# Nanobody replacements against a putative RNA-directed DNA polymerase

The starting design is a 116-residue nanobody that lies against helices and loops of its target, a putative RNA-directed DNA polymerase from the 50 kb inversion clade, possibly a single domain of it.

Target: MSKFDIEKFDGKISFSIWRVQMRVVLIQSRLKKVLDGKSKKPTSMTDDQWDELDEKTLSSIQLCLSNEVLLEVANKETVAALWLKLETLYMT

Starting nanobody: EVQLVESGGGLVQAGGSLRLSCAASGSISSDIDMGWYRQAPGKQRVVVASIDSSGTTDYSNSVKGRFTISRDNAKNTVYLQMNSLKPEDTAVYYCWLFDDDTTLYWGQGTQVTVSS

A model of the two together, with the target as the first chain:
Amino acid sequence: MSKFDIEKFDGKISFSIWRVQMRVVLIQSRLKKVLDGKSKKPTSMTDDQWDELDEKTLSSIQLCLSNEVLLEVANKETVAALWLKLETLYMT
Amino acid sequence: EVQLVESGGGLVQAGGSLRLSCAASGSISSDIDMGWYRQAPGKQRVVVASIDSSGTTDYSNSVKGRFTISRDNAKNTVYLQMNSLKPEDTAVYYCWLFDDDTTLYWGQGTQVTVSS
């Protein structure tokens, strides 16, 4: 994440341009599979390793959200669930 | 495999205009998004503009109203028309392409320098 600057999503800036930024960062960090959910877990990875990766990725995405947006998705416990909720709320 | 080649960068006076092009070649699906990032000296890469397969565009706030992204689907080419250029727009501009929402490709970058 250190090579790319990303503006926090506050519900006022374009979600589509923020989504591009977030996807770029996750692809570059080899974390895109976490967006797609546990069905994309490599067979070489244990469930505990996946859960740790998911938790770290979730925290990273949450840091890119304003407090107001974060409150709308705070109950989501996986990256896939949080990402789906953001897309549902803001993608037209 | 997809290859992206940018062109159109250069040196321009503040208030001037430049048009960047990025041609995509190789095995490209029908559902691609394209756009531009830039990296100013000593800064991280930041998004500039995007255009999806339906032609819907979006821009960072710093360039909205001055820059226009467009695409020619027949040539798999994306353009960035940059008007009212400012010294703050000085950067290496990188073309990007998402192929089928899974694979990200980058161009080599083209330098844009805006003198005051």

Numbering runs sequentially along each chain, not by an antibody scheme. All structures and binding effects here are computed, not measured.

The binder's framework residues Q44 and R45 hydrogen-bond to the backbone of the target's N-terminal loop. Binder Y37 and W106 rest on target F4 and V24, and V47 on target I17 and Q21. In CDR2, D58 hydrogen-bonds to target S14 and S16. In CDR3, W96, F98 and L104 cover target V20, R23, V24 and I27, while D101 forms a salt bridge with target R23.

Each trial makes replacements in the binder's best design so far, called the reference.

## 1. Y59F and T102D

Swapped into the reference, Y59F and T102D leave predicted binding about the same. Either ring at 59 only grazes target I17. D102 forms salt bridges with target R23 and K32 where threonine had no lasting contact, but binder D101 loses its bridge to R23, which may offset the gain. Neither is kept.

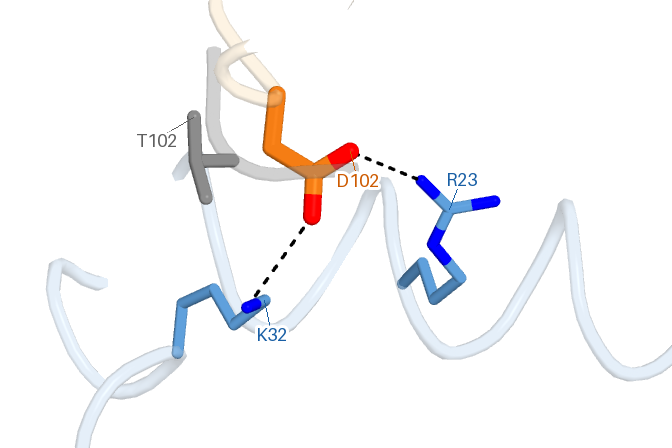
T102D beside target R23 and K32, with the old side chain gray, the new one orange and target residues blue. The close-ups each come from a single predicted structure, whose polar contacts are dashed; the text goes by what most predictions agree on, which may be fewer bonds.

## 2. F98L and D101F

The predicted outcome of F98L with D101F is a large loss. The variant cannot be placed reliably on the target. It shrinks the side chain covering target R23, V24 and I27 and removes the acid paired with R23; either could be responsible.

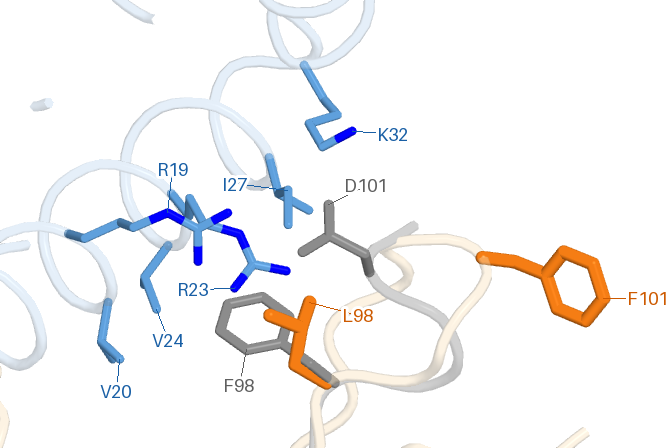
F98L and D101F, overlaid on the earlier pose, with target R19, V20, R23, V24, I27 and K32.

## 3. D58L

For this binder, D58L greatly hinders predicted binding. No dependable pose emerges. Leucine is close to aspartate in shape but cannot accept hydrogen bonds from target S14 and S16, which suggests that this site needs polar chemistry.

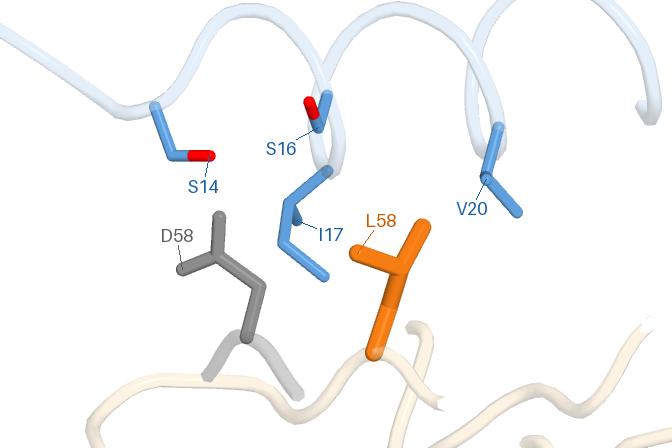
D58L with target S14, S16, I17 and V20.

## 4. F98I and T102D

F98I with T102D receives a better binding prediction than the reference. I98 keeps contact with target R23 and I27, though both it and binder L104 lose target V24. Binder S50 now meets target V20. D102 again displaces D101 as the partner of target R23 and also bridges to K32, despite the like charge of target D36 nearby.

T102D brought no gain in trial 1, so isoleucine may be the difference, but neither replacement is tested alone. Both enter the reference.

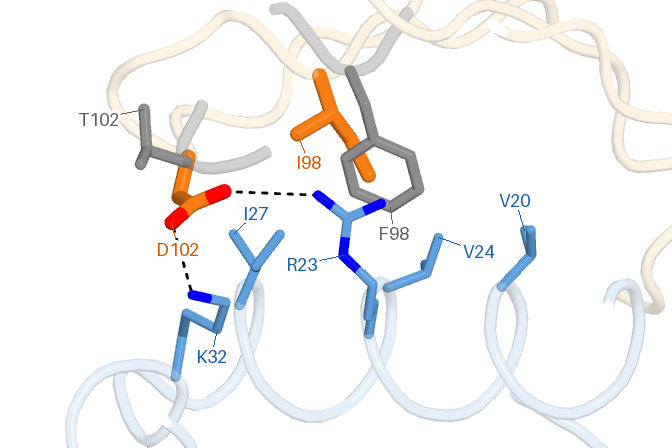
F98I and T102D with target V20, R23, V24, I27 and K32.

## 5. D58L, Y59V and I98E

The variant carrying D58L, Y59V and I98E is predicted to bind far less tightly than the reference. Its placement is uncertain. Glutamate could put a charge against nonpolar target I27, but the damage seen with D58L alone may suffice to explain the result.

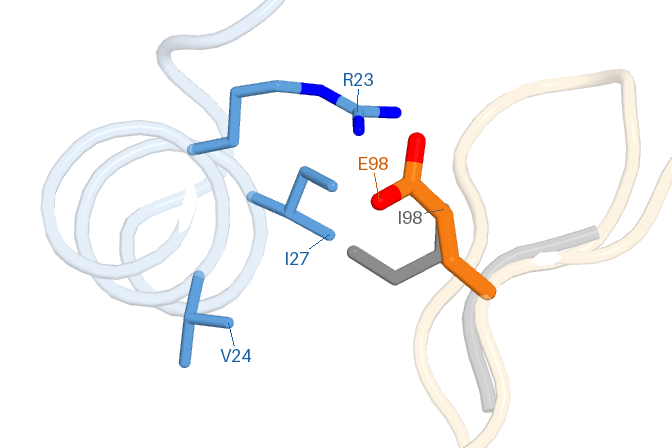
I98E, overlaid on the earlier pose, with target R23, V24 and I27.

## 6. D52L

When D52L is introduced, predicted binding improves. The CDR2 aspartate had no persistent contact, whereas leucine brushes target S16 and V20. So light a contact explains little; removing an unpaired charge near a nonpolar patch may also help. L52 is carried forward.

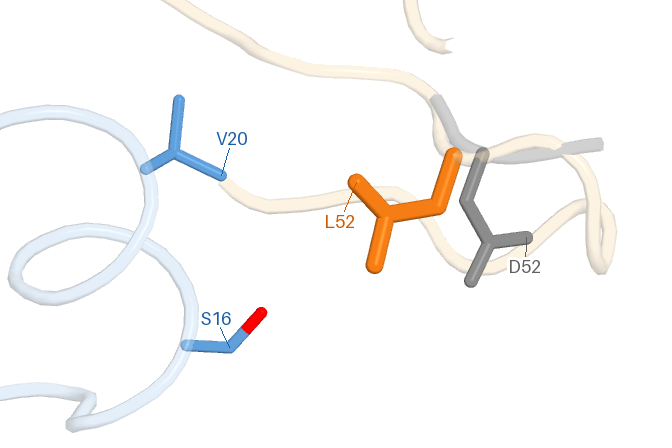
D52L with target S16 and V20.

## 7. T57L and Y59F

Swapping in T57L and Y59F does not appreciably alter modelled binding. Position 57 stays off the target, and 59 still only skims target I17, so the added hydrophobicity has little to work against. The reference stands.

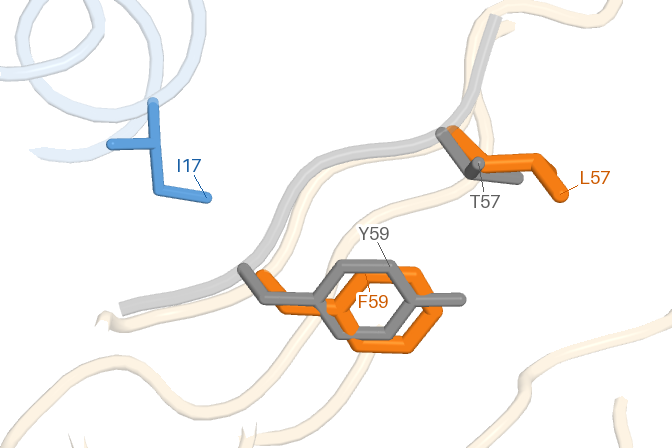
Y59F and T57L with target I17.

## 8. S50N and I98Y

The computed effect of S50N with I98Y is a large loss. No reliable complex is obtained. Both enlarge interface side chains, one against target V20 and the other against R23 and I27. Crowding is plausible, although the starting design accommodates a ring at 98.

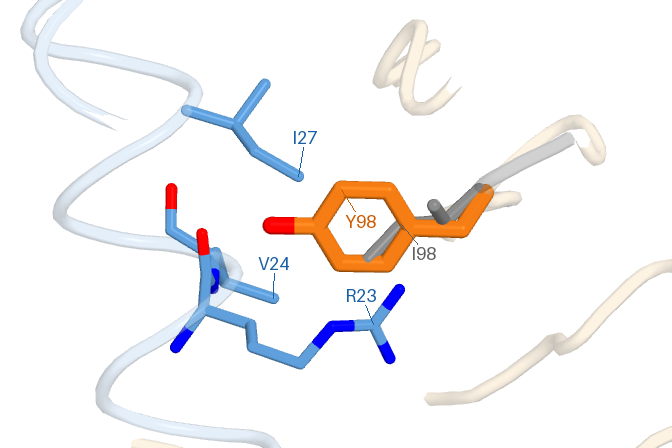
I98Y, overlaid on the earlier pose, with target R23, V24 and I27.

## 9. I28L

For this binder, I28L is predicted to be roughly neutral. Neither isomer at this CDR1 position holds a contact with the target, and the reference keeps isoleucine.

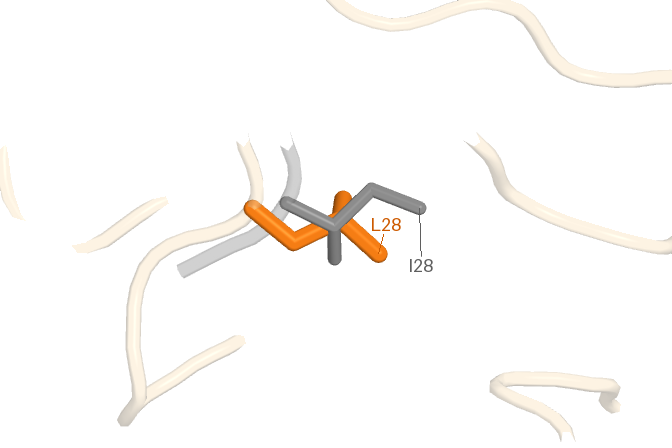
I28L, with no target residue near enough to draw.

## 10. S50W

S50W draws a far weaker binding prediction than the reference. The model finds no convincing pose. The small CDR2 serine sits directly against target V20, probably leaving too little room for an indole ring.

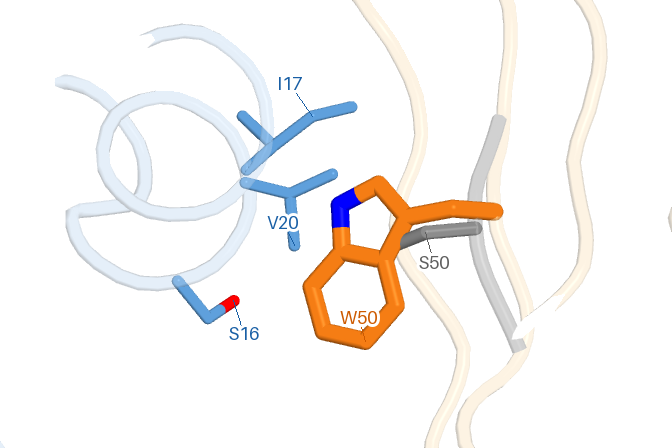
S50W with target S16, I17 and V20.

## 11. L52M, T57I and D58L

With L52M, T57I and D58L, the complex is expected to be much weaker. The binding geometry is unresolved. Binder position 58 again gives up its hydrogen bond to target S14, so little can be learned about the other two replacements.

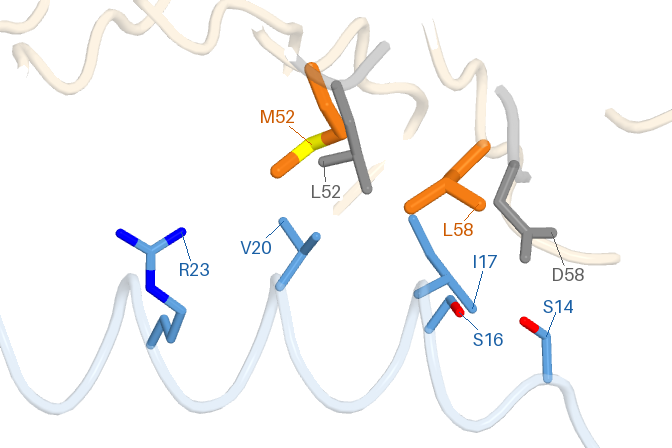
D58L and L52M with target S14, S16, I17, V20 and R23.

## 12. L52Y

When L52Y is introduced, predicted binding declines. Tyrosine makes fuller contact with target S16 and V20 and hydrogen-bonds to the S16 backbone, yet binder S50 loses its contact with V20. The larger ring may disturb the neighboring fit, so leucine stays.

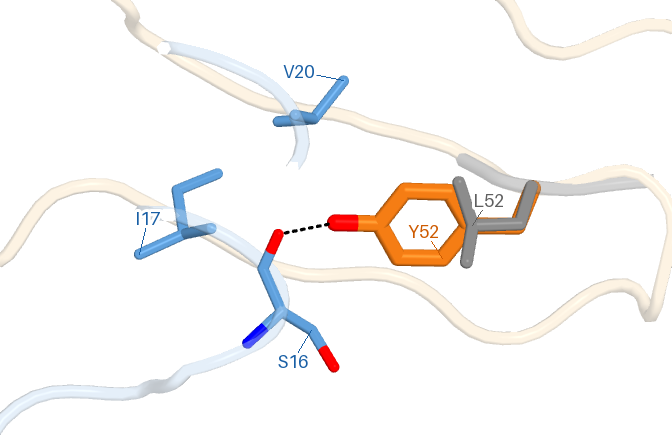
L52Y with target S16, I17 and V20.

## 13. D58V, I98F and L104V

Placed in the reference, D58V, I98F and L104V severely impair predicted binding. No pose can be trusted. V58 cannot hydrogen-bond to target S14, and V104 shortens a side chain lying on target I27 and Q28. F98 restores the starting residue. Their effects cannot be separated.

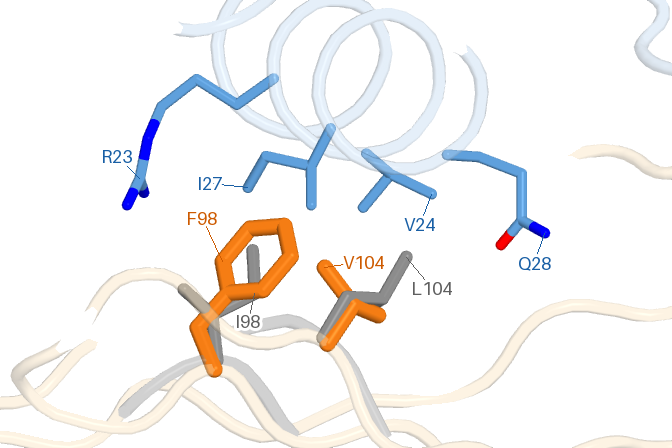
I98F and L104V, overlaid on the earlier pose, with target R23, V24, I27 and Q28.

## 14. D58S and W96L

The modelled result of D58S with W96L is a steep loss. The variant has no well-defined placement. Serine is polar but may be too short to reach target S14, and leucine offers less surface than tryptophan to target V20 and V24. Either could account for it.

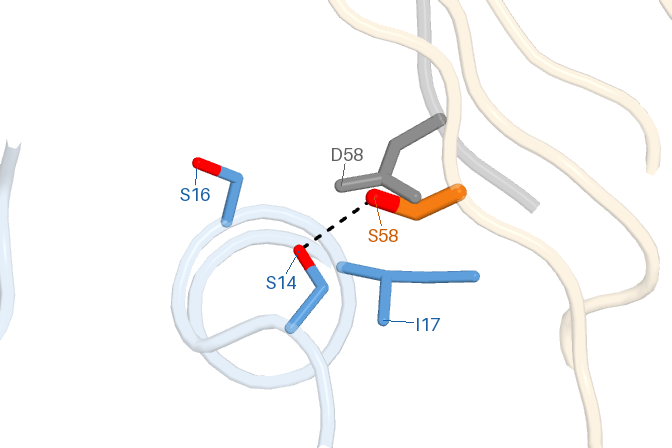
D58S with target S14, S16 and I17.

## 15. Y59M, D102M and L104V

Together, Y59M, D102M and L104V are predicted to hinder binding greatly. The complex is again uncertain. M102 cannot form salt bridges with target R23 and K32, and V104 has less reach toward target I27 and Q28. These seem likelier causes than the change at peripheral position 59.

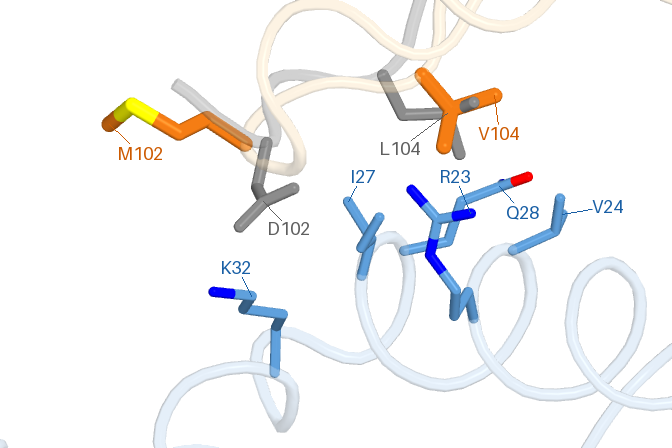
L104V and D102M with target R23, V24, I27, Q28 and K32.

## 16. D58L

Tried alone in the current reference, D58L gives a far weaker binding prediction. This time there is a pose to read: leucine lies against target S16 and I17, but the hydrogen bond to S14 is gone, as is the contact between binder S50 and target V20. Nonpolar contact apparently cannot make up for these losses.

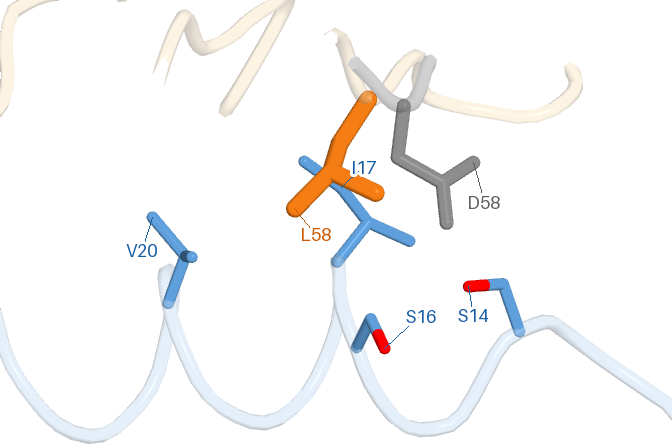
D58L with target S14, S16, I17 and V20.

## 17. D58Y

The D58Y variant is expected to bind much less tightly than the reference. It yields no credible pose. Tyrosine can hydrogen-bond, but its hydroxyl sits at the end of a bulky ring, probably unable to mimic the compact carboxylate beside target S14.

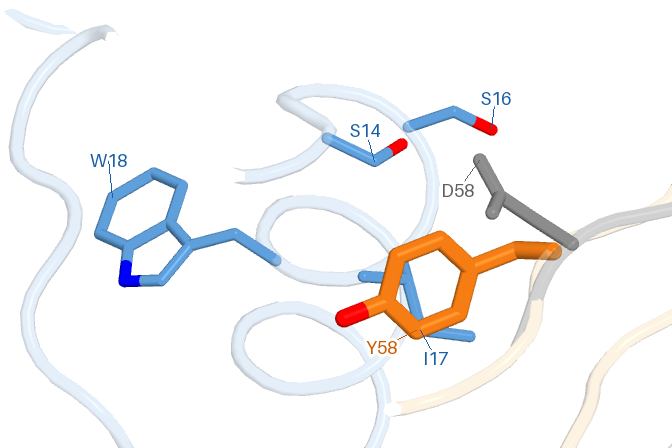
D58Y, overlaid on the earlier pose, with target S14, S16, I17 and W18.

## 18. I32Y, Y59V and D101K

When I32Y, Y59V and D101K are introduced, predicted binding improves. Binder positions 32 and 101 make no sustained contact before or after, and V59, like tyrosine, only brushes target I17. The contacts do not explain the gain, and no single replacement can be credited. All three are kept.

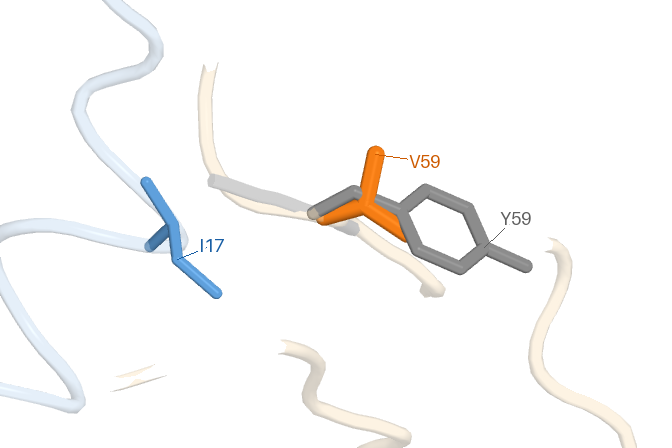
Y59V with target I17.

## The resulting design

The best design carries I32Y, D52L, Y59V, F98I, D101K and T102D. Its predicted binding is far better than the start's, with moderate confidence in the interface.

Final nanobody: EVQLVESGGGLVQAGGSLRLSCAASGSISSDYDMGWYRQAPGKQRVVVASILSSGTTDVSNSVKGRFTISRDNAKNTVYLQMNSLKPEDTAVYYCWLIDDKDTLYWGQGTQVTVSS

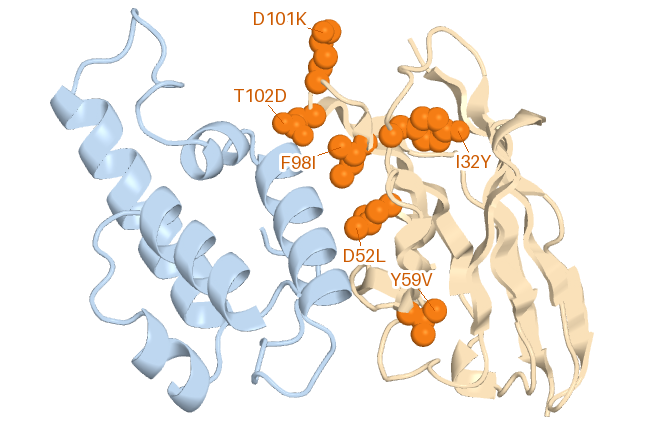
The final complex, target pale blue and binder pale orange, with side chains that differ from the start as orange spheres.

## What the target wants

The predictions favor a short acid at binder position 58, hydrogen-bonded to target S14. Leucine and tyrosine each cost heavily there, and no variant lacking the aspartate holds up. They also favor acids facing target R23 and K32: in the final model, binder D102 bridges to both and D33 to R23.

Along target V20, V24 and I27, the favored arrangement combines W96, I98 and L104 with a small serine at binder position 50 and leucine at 52. Evidence for the three CDR3 residues comes only from contacts and combined replacements. The binder framework contributes Y37 and W106 against target F4 and V24, a hydrogen bond from W106 to target Q28, V47 against target I17 and Q21, and Q44 and R45 along the N-terminal loop. None of these framework positions is varied, so their requirements remain untested.

Binder positions 28, 57 and 59 appear tolerant of the conservative or nonpolar changes that can be assessed. The predictions argue against removing the aspartate at 58 or putting a large ring at 50 or 52, even when the new side chain makes more contact.